Our target was the RNA polymerase subunit sigma-24 from Actinomycetota: MIQAAIASLHTEQPTDWPQIAALYGELARLTDSPVVELNRAIAIAETHGPEAGPALIDRIALENSHYLHAARGELLRRAGHILEARTAYERALTLAHNYAERRLLQRRLAELT

And we started from this 63-residue minibinder: MSEKEEKAFELLEKLIEKMSKQGGFISKEELKKAKEKLEEMKKNGEFNIEDEFFNFPLPRIMS

Predicted starting complex, target first:
């Protein structure tokens, strides 16, 4: 691993989701930003498993964000709650305006079938 | 910038550095743009943590 170790300085490290969640937690306190809170919830779900995310996301005042509903849908999908995941992705699709994001959401939704 | 804004900048810099070390999490292009945006905000004294640019890294994990 001599050459690979050097080339992998910053690309082979496991994702430190606990530290990312902690950093977002500090940032959320400083900014009172619901988007930062959402990113924190995602990092927590990556740390503790997808079941941990949806309840946190449900407390965030960002209902009109397609990003929130897409994240909720993905976590519910990973947790095996397929019908709930479909509902979340459908909500995200009703809110999304960007063509590329709509295509991604449509693909995710089709994959649930 | 206020003390809170300076602390928020430090946290954002740490987040970007940590994500760049995780490999594949954020592209080199996105990382460069994030660093340039932070420098611009620091130089101008403007801070907007809700800027879509800073909230992209986690959504891209779902891809």
């Amino acid at each position: 691993m001599i050459q690979a170790a050097i080339a992998s300085l910053h690309t082979e490290q496991p994702t430190d989701w606990p530290q990312i969640a902690a950093l977002y937690g500090e940032l959320a306190r400083l900014t009172d930003s619901p988007v930062v809170e959402l990113n924190r919830a995602i990092a927590i779900a990556e740390t503790h498993g997808p079941e941990a995310g949806p309840a946190l996301i449900d407390r965030i005042a960002l209902e009109n964000s397609h990003y929130l509903h897409a994240a909720r849908g993905e976590l519910l999908r990973r947790a095996g709650h397929i019908l709930e995941a479909r509902t979340a992705y459908e909500r995200a699709l009703t809110l999304a305006h960007n063509y590329a994001e709509r295509r991604l959401l449509q693909r995710r939704l089709a994959e649930l079938t | 910038m206020s003390e809170k804004e300076e602390k928020a900048f430090e946290l954002l810099e740490k987040l970007i550095e940590k994500m760049s070390k995780q490999g594949g999490f954020i592209s080199k292009e996105e990382l460069k743009k994030a660093k340039e945006k932070l420098e611009e905000m620091k130089k101008n004294g403007e801070f907007n943590i809700e800027d879509e640019f800073f909230n992209f890294p986690l959504p891209r994990i779902m891809s």

Let's begin with the site, which was largely helical. The binder's first helix lay along the target's I20, L23, Y24, L27 and L30, a mostly hydrophobic strip. Binder I49, in a loop, rested against target L27, T31 and V36, and the binder's far end reached target I42, A70 and R108.

Every structure and every change in binding here was computed, not measured. At each step, a script made one or more edits to the best binder so far, which I'll call the current lead.

## Step 1

Grafting K14R and Q22N onto the starting design left its predicted grip about the same. Arginine lay against target L23 just as lysine had. The shorter asparagine lost glutamine's hydrogen bonds to the target backbone at T15 and D16, while binder M19 picked up target I20. Those bonds were perhaps dispensable, or compensated for. The starting design stayed.

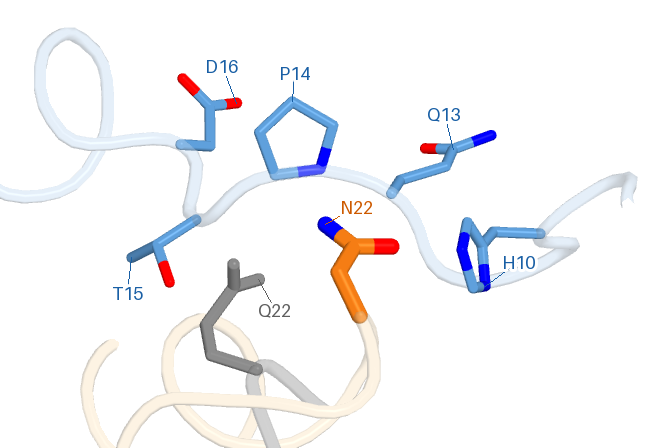
Here is Q22N, with the old side chain gray, the new one orange, and target residues including Q13, T15 and D16 blue. Only one of the repeated predictions is pictured each time, with dashes for its possible hydrogen bonds; only those that persist from model to model count as bonds in the text.

## Step 2

The variant with L15F, G23A and I49T was expected to bind far less tightly than the current lead. It gave no reliable pose, so we can only reason from the old one. Phenylalanine may have crowded the target's I20, L23 and Y24, or polar threonine may have suited the patch around target L27 and V36 poorly.

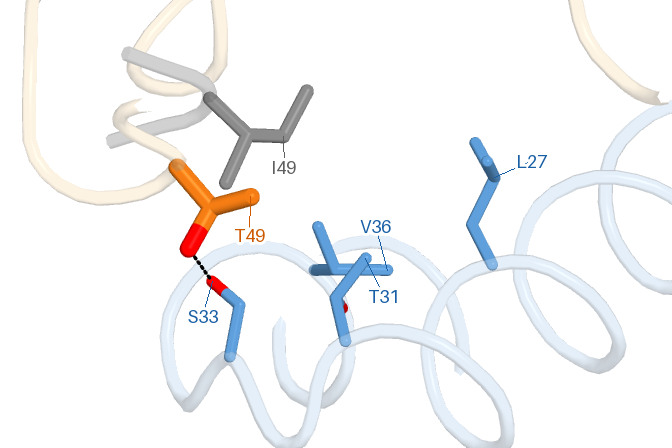
I49T is shown with target L27, T31, S33 and V36.

## Step 3

For F47E, I49A and M62L, the computed outcome was strongly negative, again without a trustworthy pose. Binder F47 had only grazed target T31, and binder M62 had touched target A70. Alanine at 49 would offer much less hydrophobic surface than isoleucine, a plausible cost, though we can't separate the edits.

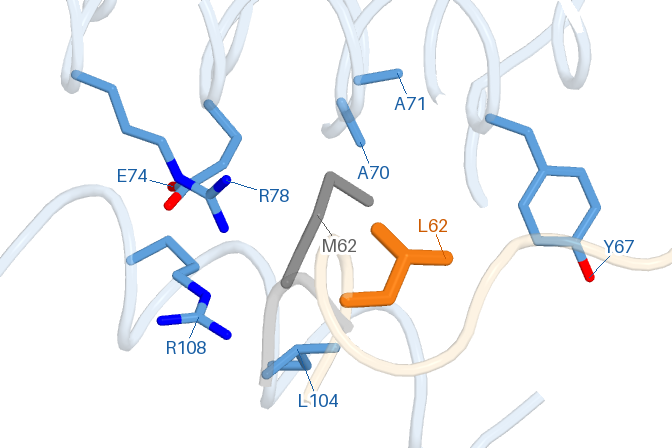
M62L appears among target residues including A70, E74, L104 and R108.

## Step 4

Putting F56I into the current lead improved its modelled grip. Phenylalanine at this loop position had made no lasting contact. Isoleucine nestled against target W17, Y24, N39 and I42, and its backbone hydrogen-bonded to target N39 and Y67.

The neighbours adjusted too. The backbone of binder F54 bonded to target Y24, and binder L58 moved from target I42 to A70 and E101. My reading is that the smaller, branched side chain let the whole loop settle in. The edit was carried forward.

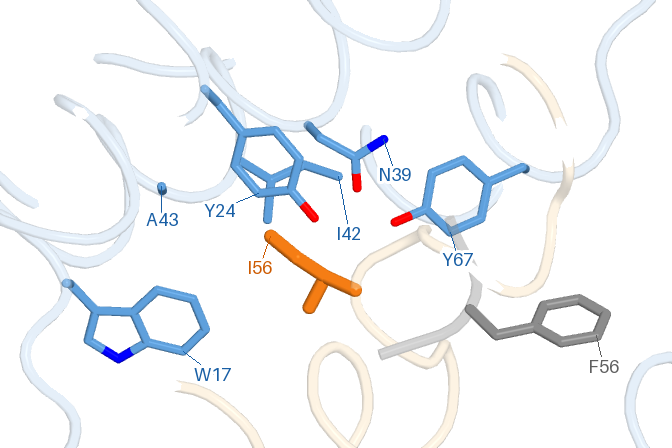
F56I is shown with target W17, Y24, N39, I42 and Y67, the old binder overlaid on the new pose.

## Step 5

With F25L, E50I and N55K, the binder was predicted to hold less tightly. Leucine 25 kept contact with target W17. But isoleucine 50 gave up glutamate's hydrogen bond to target S33, and lysine 55 gave up asparagine's to target N39. Those polar losses may have outweighed new packing by binder F54.

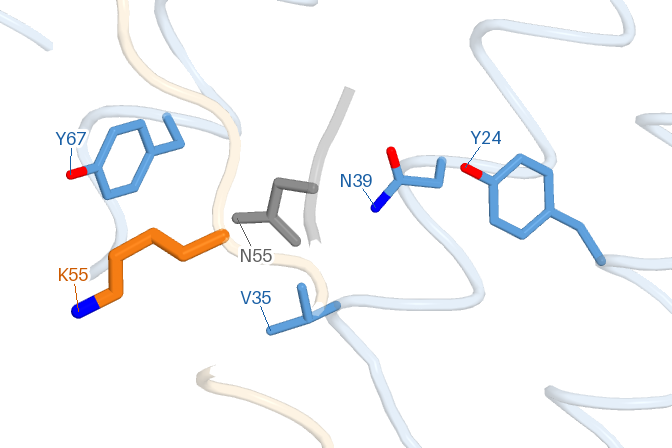
Here is N55K beside target Y24, V35, N39 and Y67.

## Step 6

The computed result for K18R, Q22L and I49M was essentially flat, so none was kept. Arginine traded a salt bridge with target D16 for a hydrogen bond to target Q19, and leucine 22 shifted onto target W17 and I20. Methionine covered the same target L27, T31 and V36 as isoleucine, suggesting that this patch could take another sizeable hydrophobic residue.

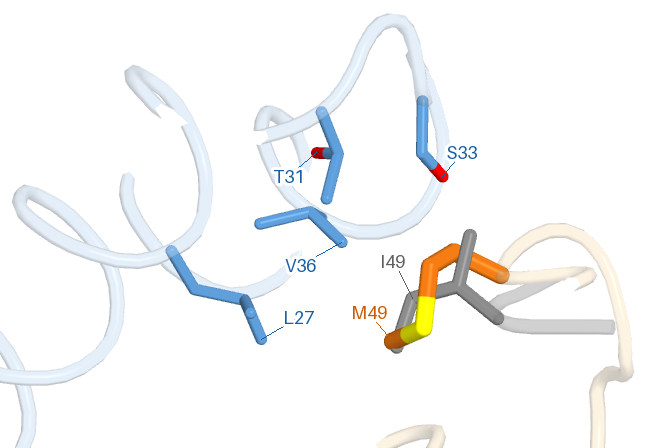
I49M is drawn with target L27, T31, S33 and V36.

## Step 7

Adding N55K, I61F and M62L loosened the current lead's predicted grip. Lysine again lost the bond to target N39. Phenylalanine 61 gained target A71, but lost target Y67 and a backbone bond to target R78. Leucine 62 no longer touched target Y89 or L105, perhaps because it lacked methionine's reach.

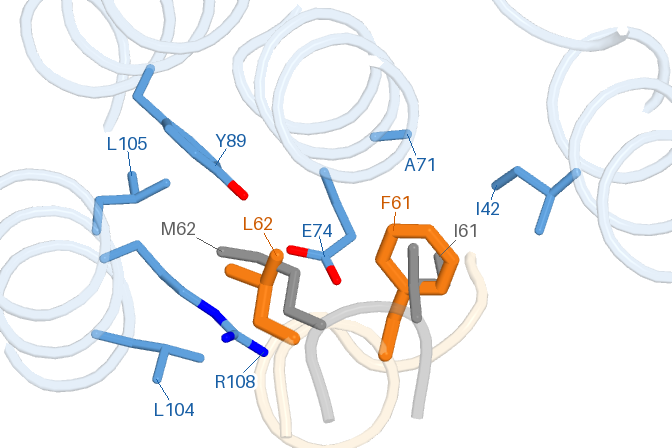
M62L and I61F appear with target I42, A71, E74, Y89, L104, L105 and R108.

## Step 8

The variant carrying K14R and M19K was expected to bind far more weakly, and no dependable pose emerged. Binder K14 had lain against target L23, while binder M19 had only brushed target Y24. Since K14R was tolerated in step 1, we might suspect the new charge at 19, but these contacts don't explain so large a drop.

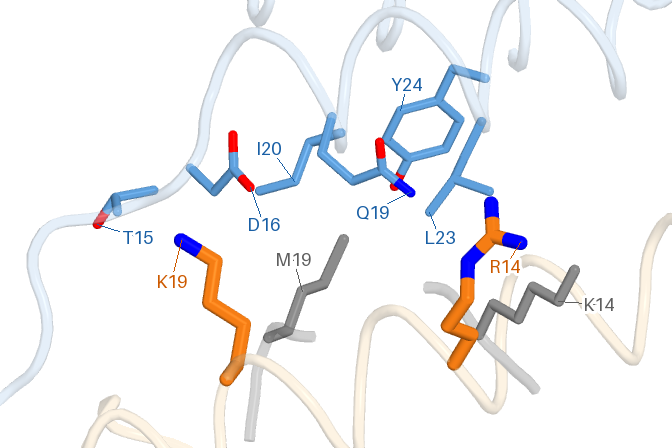
M19K and K14R are overlaid on the earlier pose, near target Q19, I20, L23 and Y24.

## Step 9

For K14R, F25L and K33R, the computed outcome was positive, and all three joined the current lead. Yet arginine 14 still met target L23, leucine 25 still met target W17, and position 33, in the binder's second helix, had no stable contact either way. Binder R60 even lost a hydrogen bond to target T15. The contacts leave this gain unexplained.

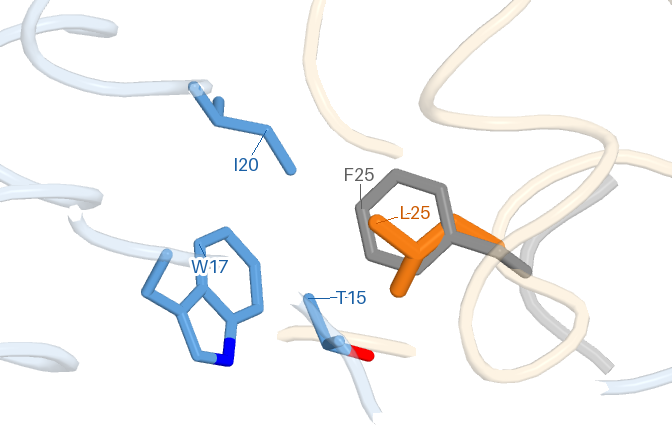
Here is F25L with target T15, W17 and I20.

## Step 10

Grafting on K18I and M19K improved the predicted grip, and both were kept. Isoleucine 18 retained target Q19 and added target I20, plausibly extending the first helix's hydrophobic face. Lysine 19, like methionine, only skimmed target Y24. Notice that M19K had also been part of the large loss in step 8, so its effect may have depended on the surrounding sequence.

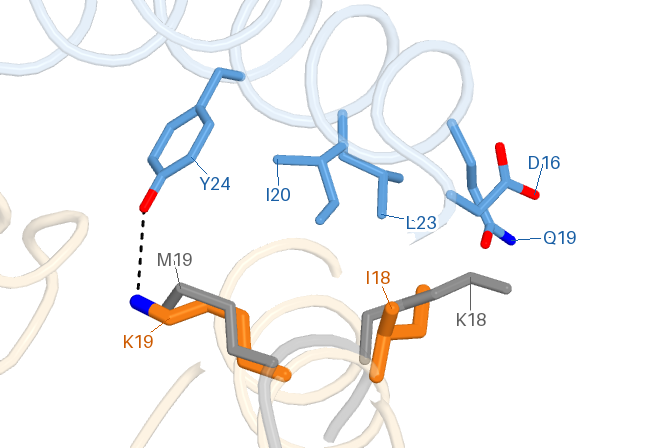
K18I and M19K are shown with target D16, Q19, I20, L23 and Y24.

## Step 11

The K19W, F47L and E50L variant was modelled as binding less tightly than the current lead. Tryptophan still hardly reached target Y24, and both leucines lay against target T31. Binder E50 had no persistent contact in this lead, so we can't blame a broken bond. The contacts offered no clear cause.

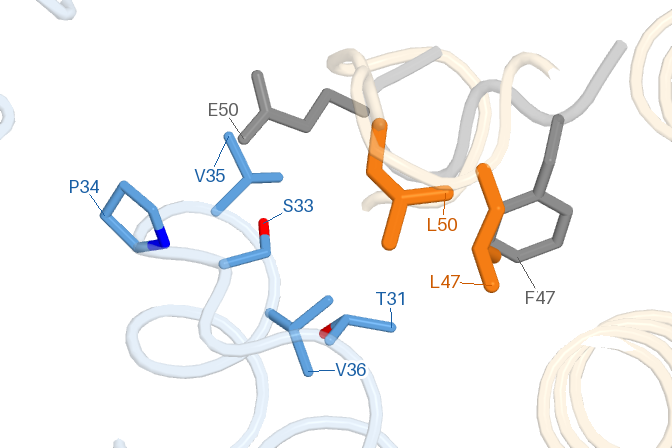
E50L and F47L appear beside target T31, S33, P34, V35 and V36.

## Step 12

Computed against the current lead, K7Y, I56V and I61Y came out negative for binding. Tyrosine 7 stayed on target L30. Tyrosine 61 gained a hydrogen bond to target E46 but lost the backbone bond to target R78. Valine 56 kept its backbone bonds and target W17, yet stopped packing against target Y24, N39 and I42. One carbon short of isoleucine, it probably underfilled the space.

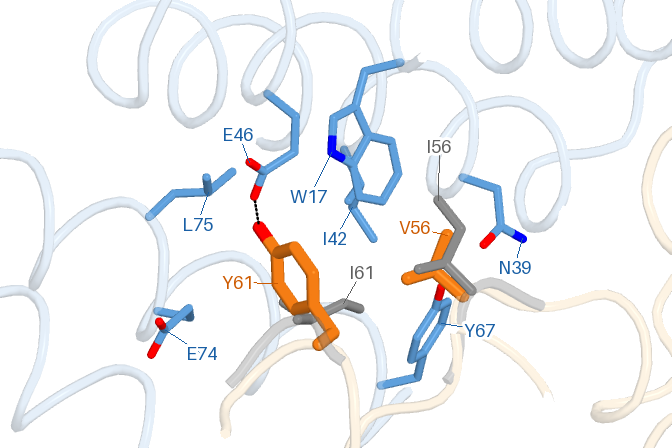
I61Y and I56V are drawn with target residues including W17, N39, I42 and E46.

## Step 13

Introducing L11P, L31K and I61F tightened the modelled grip, and this became the current lead. Phenylalanine 61 spread across target I42, E46, A71, E74 and L75 and, unlike in step 7, kept the backbone bond to target R78. That broader fit is a tempting explanation, though it wasn't tested alone. Proline 11, usually awkward in a helix, preserved the contacts with target E26 and L27, and lysine 31 had no regular target partner.

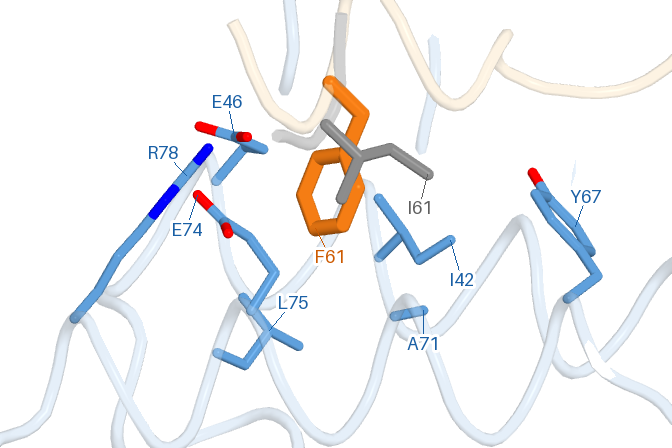
Here is I61F among target I42, E46, Y67, A71, E74, L75 and R78.

## Step 14

With E50I, P59E and M62L, the binder was expected to hold far less tightly, and it couldn't be placed with confidence. Binder E50 had bonded to target S33, and binder M62 had lain against target E74, Y89 and L104. Binder P59 had scarcely met the target, but its rigid ring may have helped shape the third helix. Any of these could have mattered.

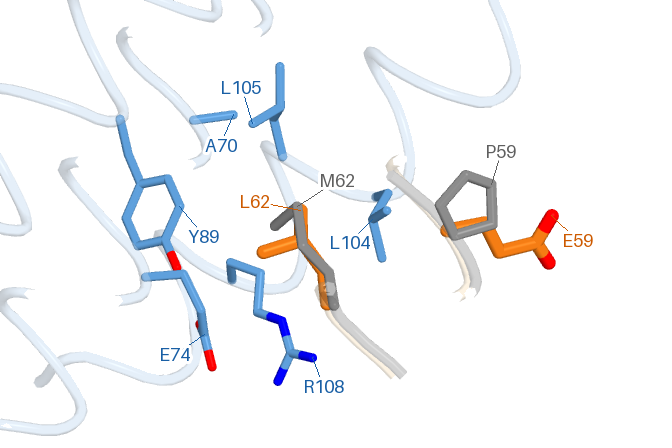
M62L and P59E are shown with target residues including E74, Y89, L104 and R108.

## Step 15

For I16V alone, the computed outcome was strongly negative, with no reliable pose. Binder I16 had made no sustained contact with the target, so the interface doesn't explain this. Perhaps it supported the binder's own fold, where removing even one carbon can unsettle the packing.

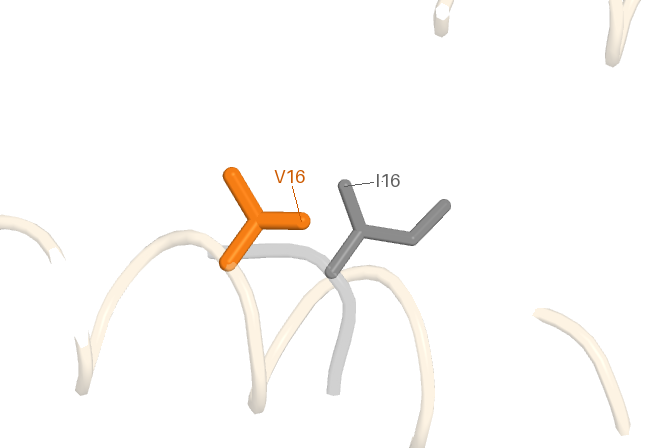
I16V is overlaid on the earlier pose, with no target residue near enough to draw.

## Step 16

Grafting P11L, Q22N and E50I onto the current lead loosened its predicted grip. The restored leucine touched target E26 and L27, as proline had. Asparagine 22 lost target D16, and isoleucine 50 lost the bond to target S33 and most of the contact with target V35. I'd suspect those two loop edits, without being able to clear the leucine.

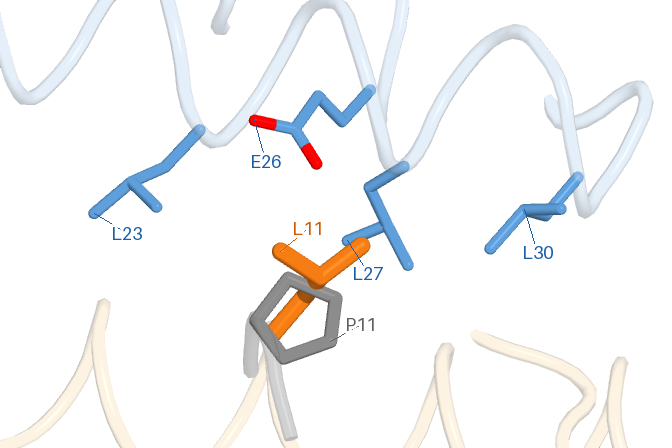
P11L appears with target L23, E26, L27 and L30.

## Step 17

The K4V, L15W and L58F variant was predicted to bind far more weakly, and its pose was uncertain. Binder K4 had touched target L30. Binder L15 had fitted against target I20, L23 and Y24, and binder L58 against target Y67, A70 and E101. Aromatic rings may have been too bulky for either leucine's place, which at 15 would echo step 2.

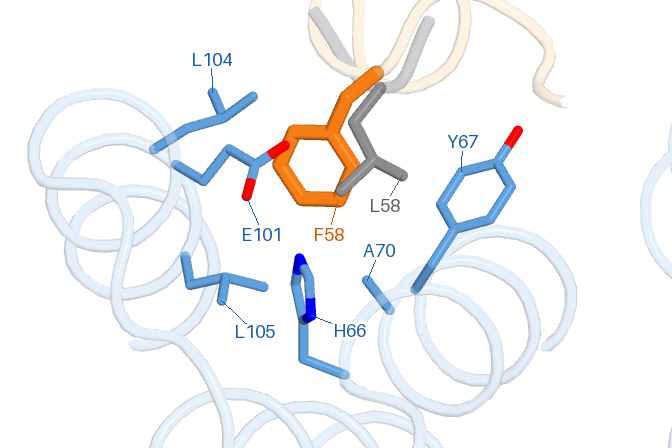
Here is L58F with target residues including Y67, A70 and E101.

## Step 18

For F54M and I56W, the computed effect on binding was negative. Methionine 54 found target Y24 and a backbone bond to target N39. Tryptophan 56, however, lost isoleucine's packing and backbone bonds, merely grazing target N39, and binder E50 and N55 lost their hydrogen bonds too. As with the original phenylalanine, a large ring seemed to keep the loop from seating.

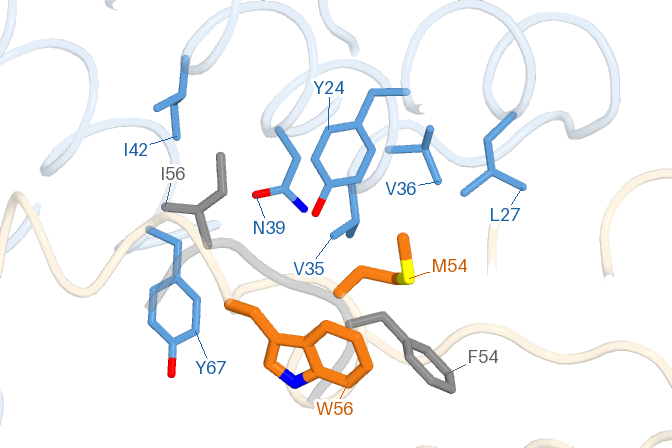
I56W and F54M are drawn with target residues including Y24, N39, I42 and Y67.

## The resulting design

So the best design came from step 13. It carried L11P, K14R, K18I, M19K, F25L, L31K, K33R, F56I and I61F, and was predicted to bind far better than the start, with a confidently modelled interface.

This was its sequence: MSEKEEKAFEPLERLIEIKSKQGGLISKEEKKRAKEKLEEMKKNGEFNIEDEFFNIPLPRFMS

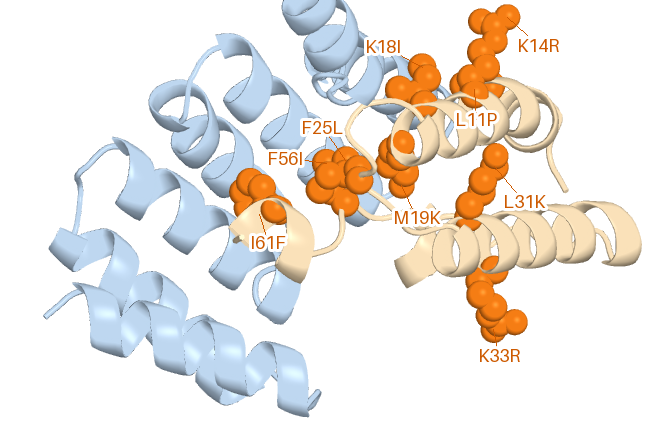
The whole final complex has the target in pale blue, the binder in pale orange, and the side chains changed from the start as orange spheres.

What, then, did this target want? Along the binder's first helix, the predictions favored moderately sized hydrophobic residues, L15 and I18, against the strip around target I20. They also favored keeping binder I16, although it lay off the interface.

In the binder's loops, the clearest preference was isoleucine at 56, the only gain traced to a single edit. Aromatic residues there made little contact, and valine kept only part of the packing. The favored designs also had a substantial hydrophobic residue at 49, with E50 and N55 available to hydrogen-bond to target S33 and N39. In the binder's third helix, they had L58, phenylalanine at 61 and methionine at 62, with backbone bonds to target R78 and R108.

And what should we avoid? The predictions went against designs with large rings at binder position 15, small residues at 49, hydrophobic ones at 50, lysine at 55 or leucine at 62. Those edits always came with others, so take each as a caution that still needs its own test.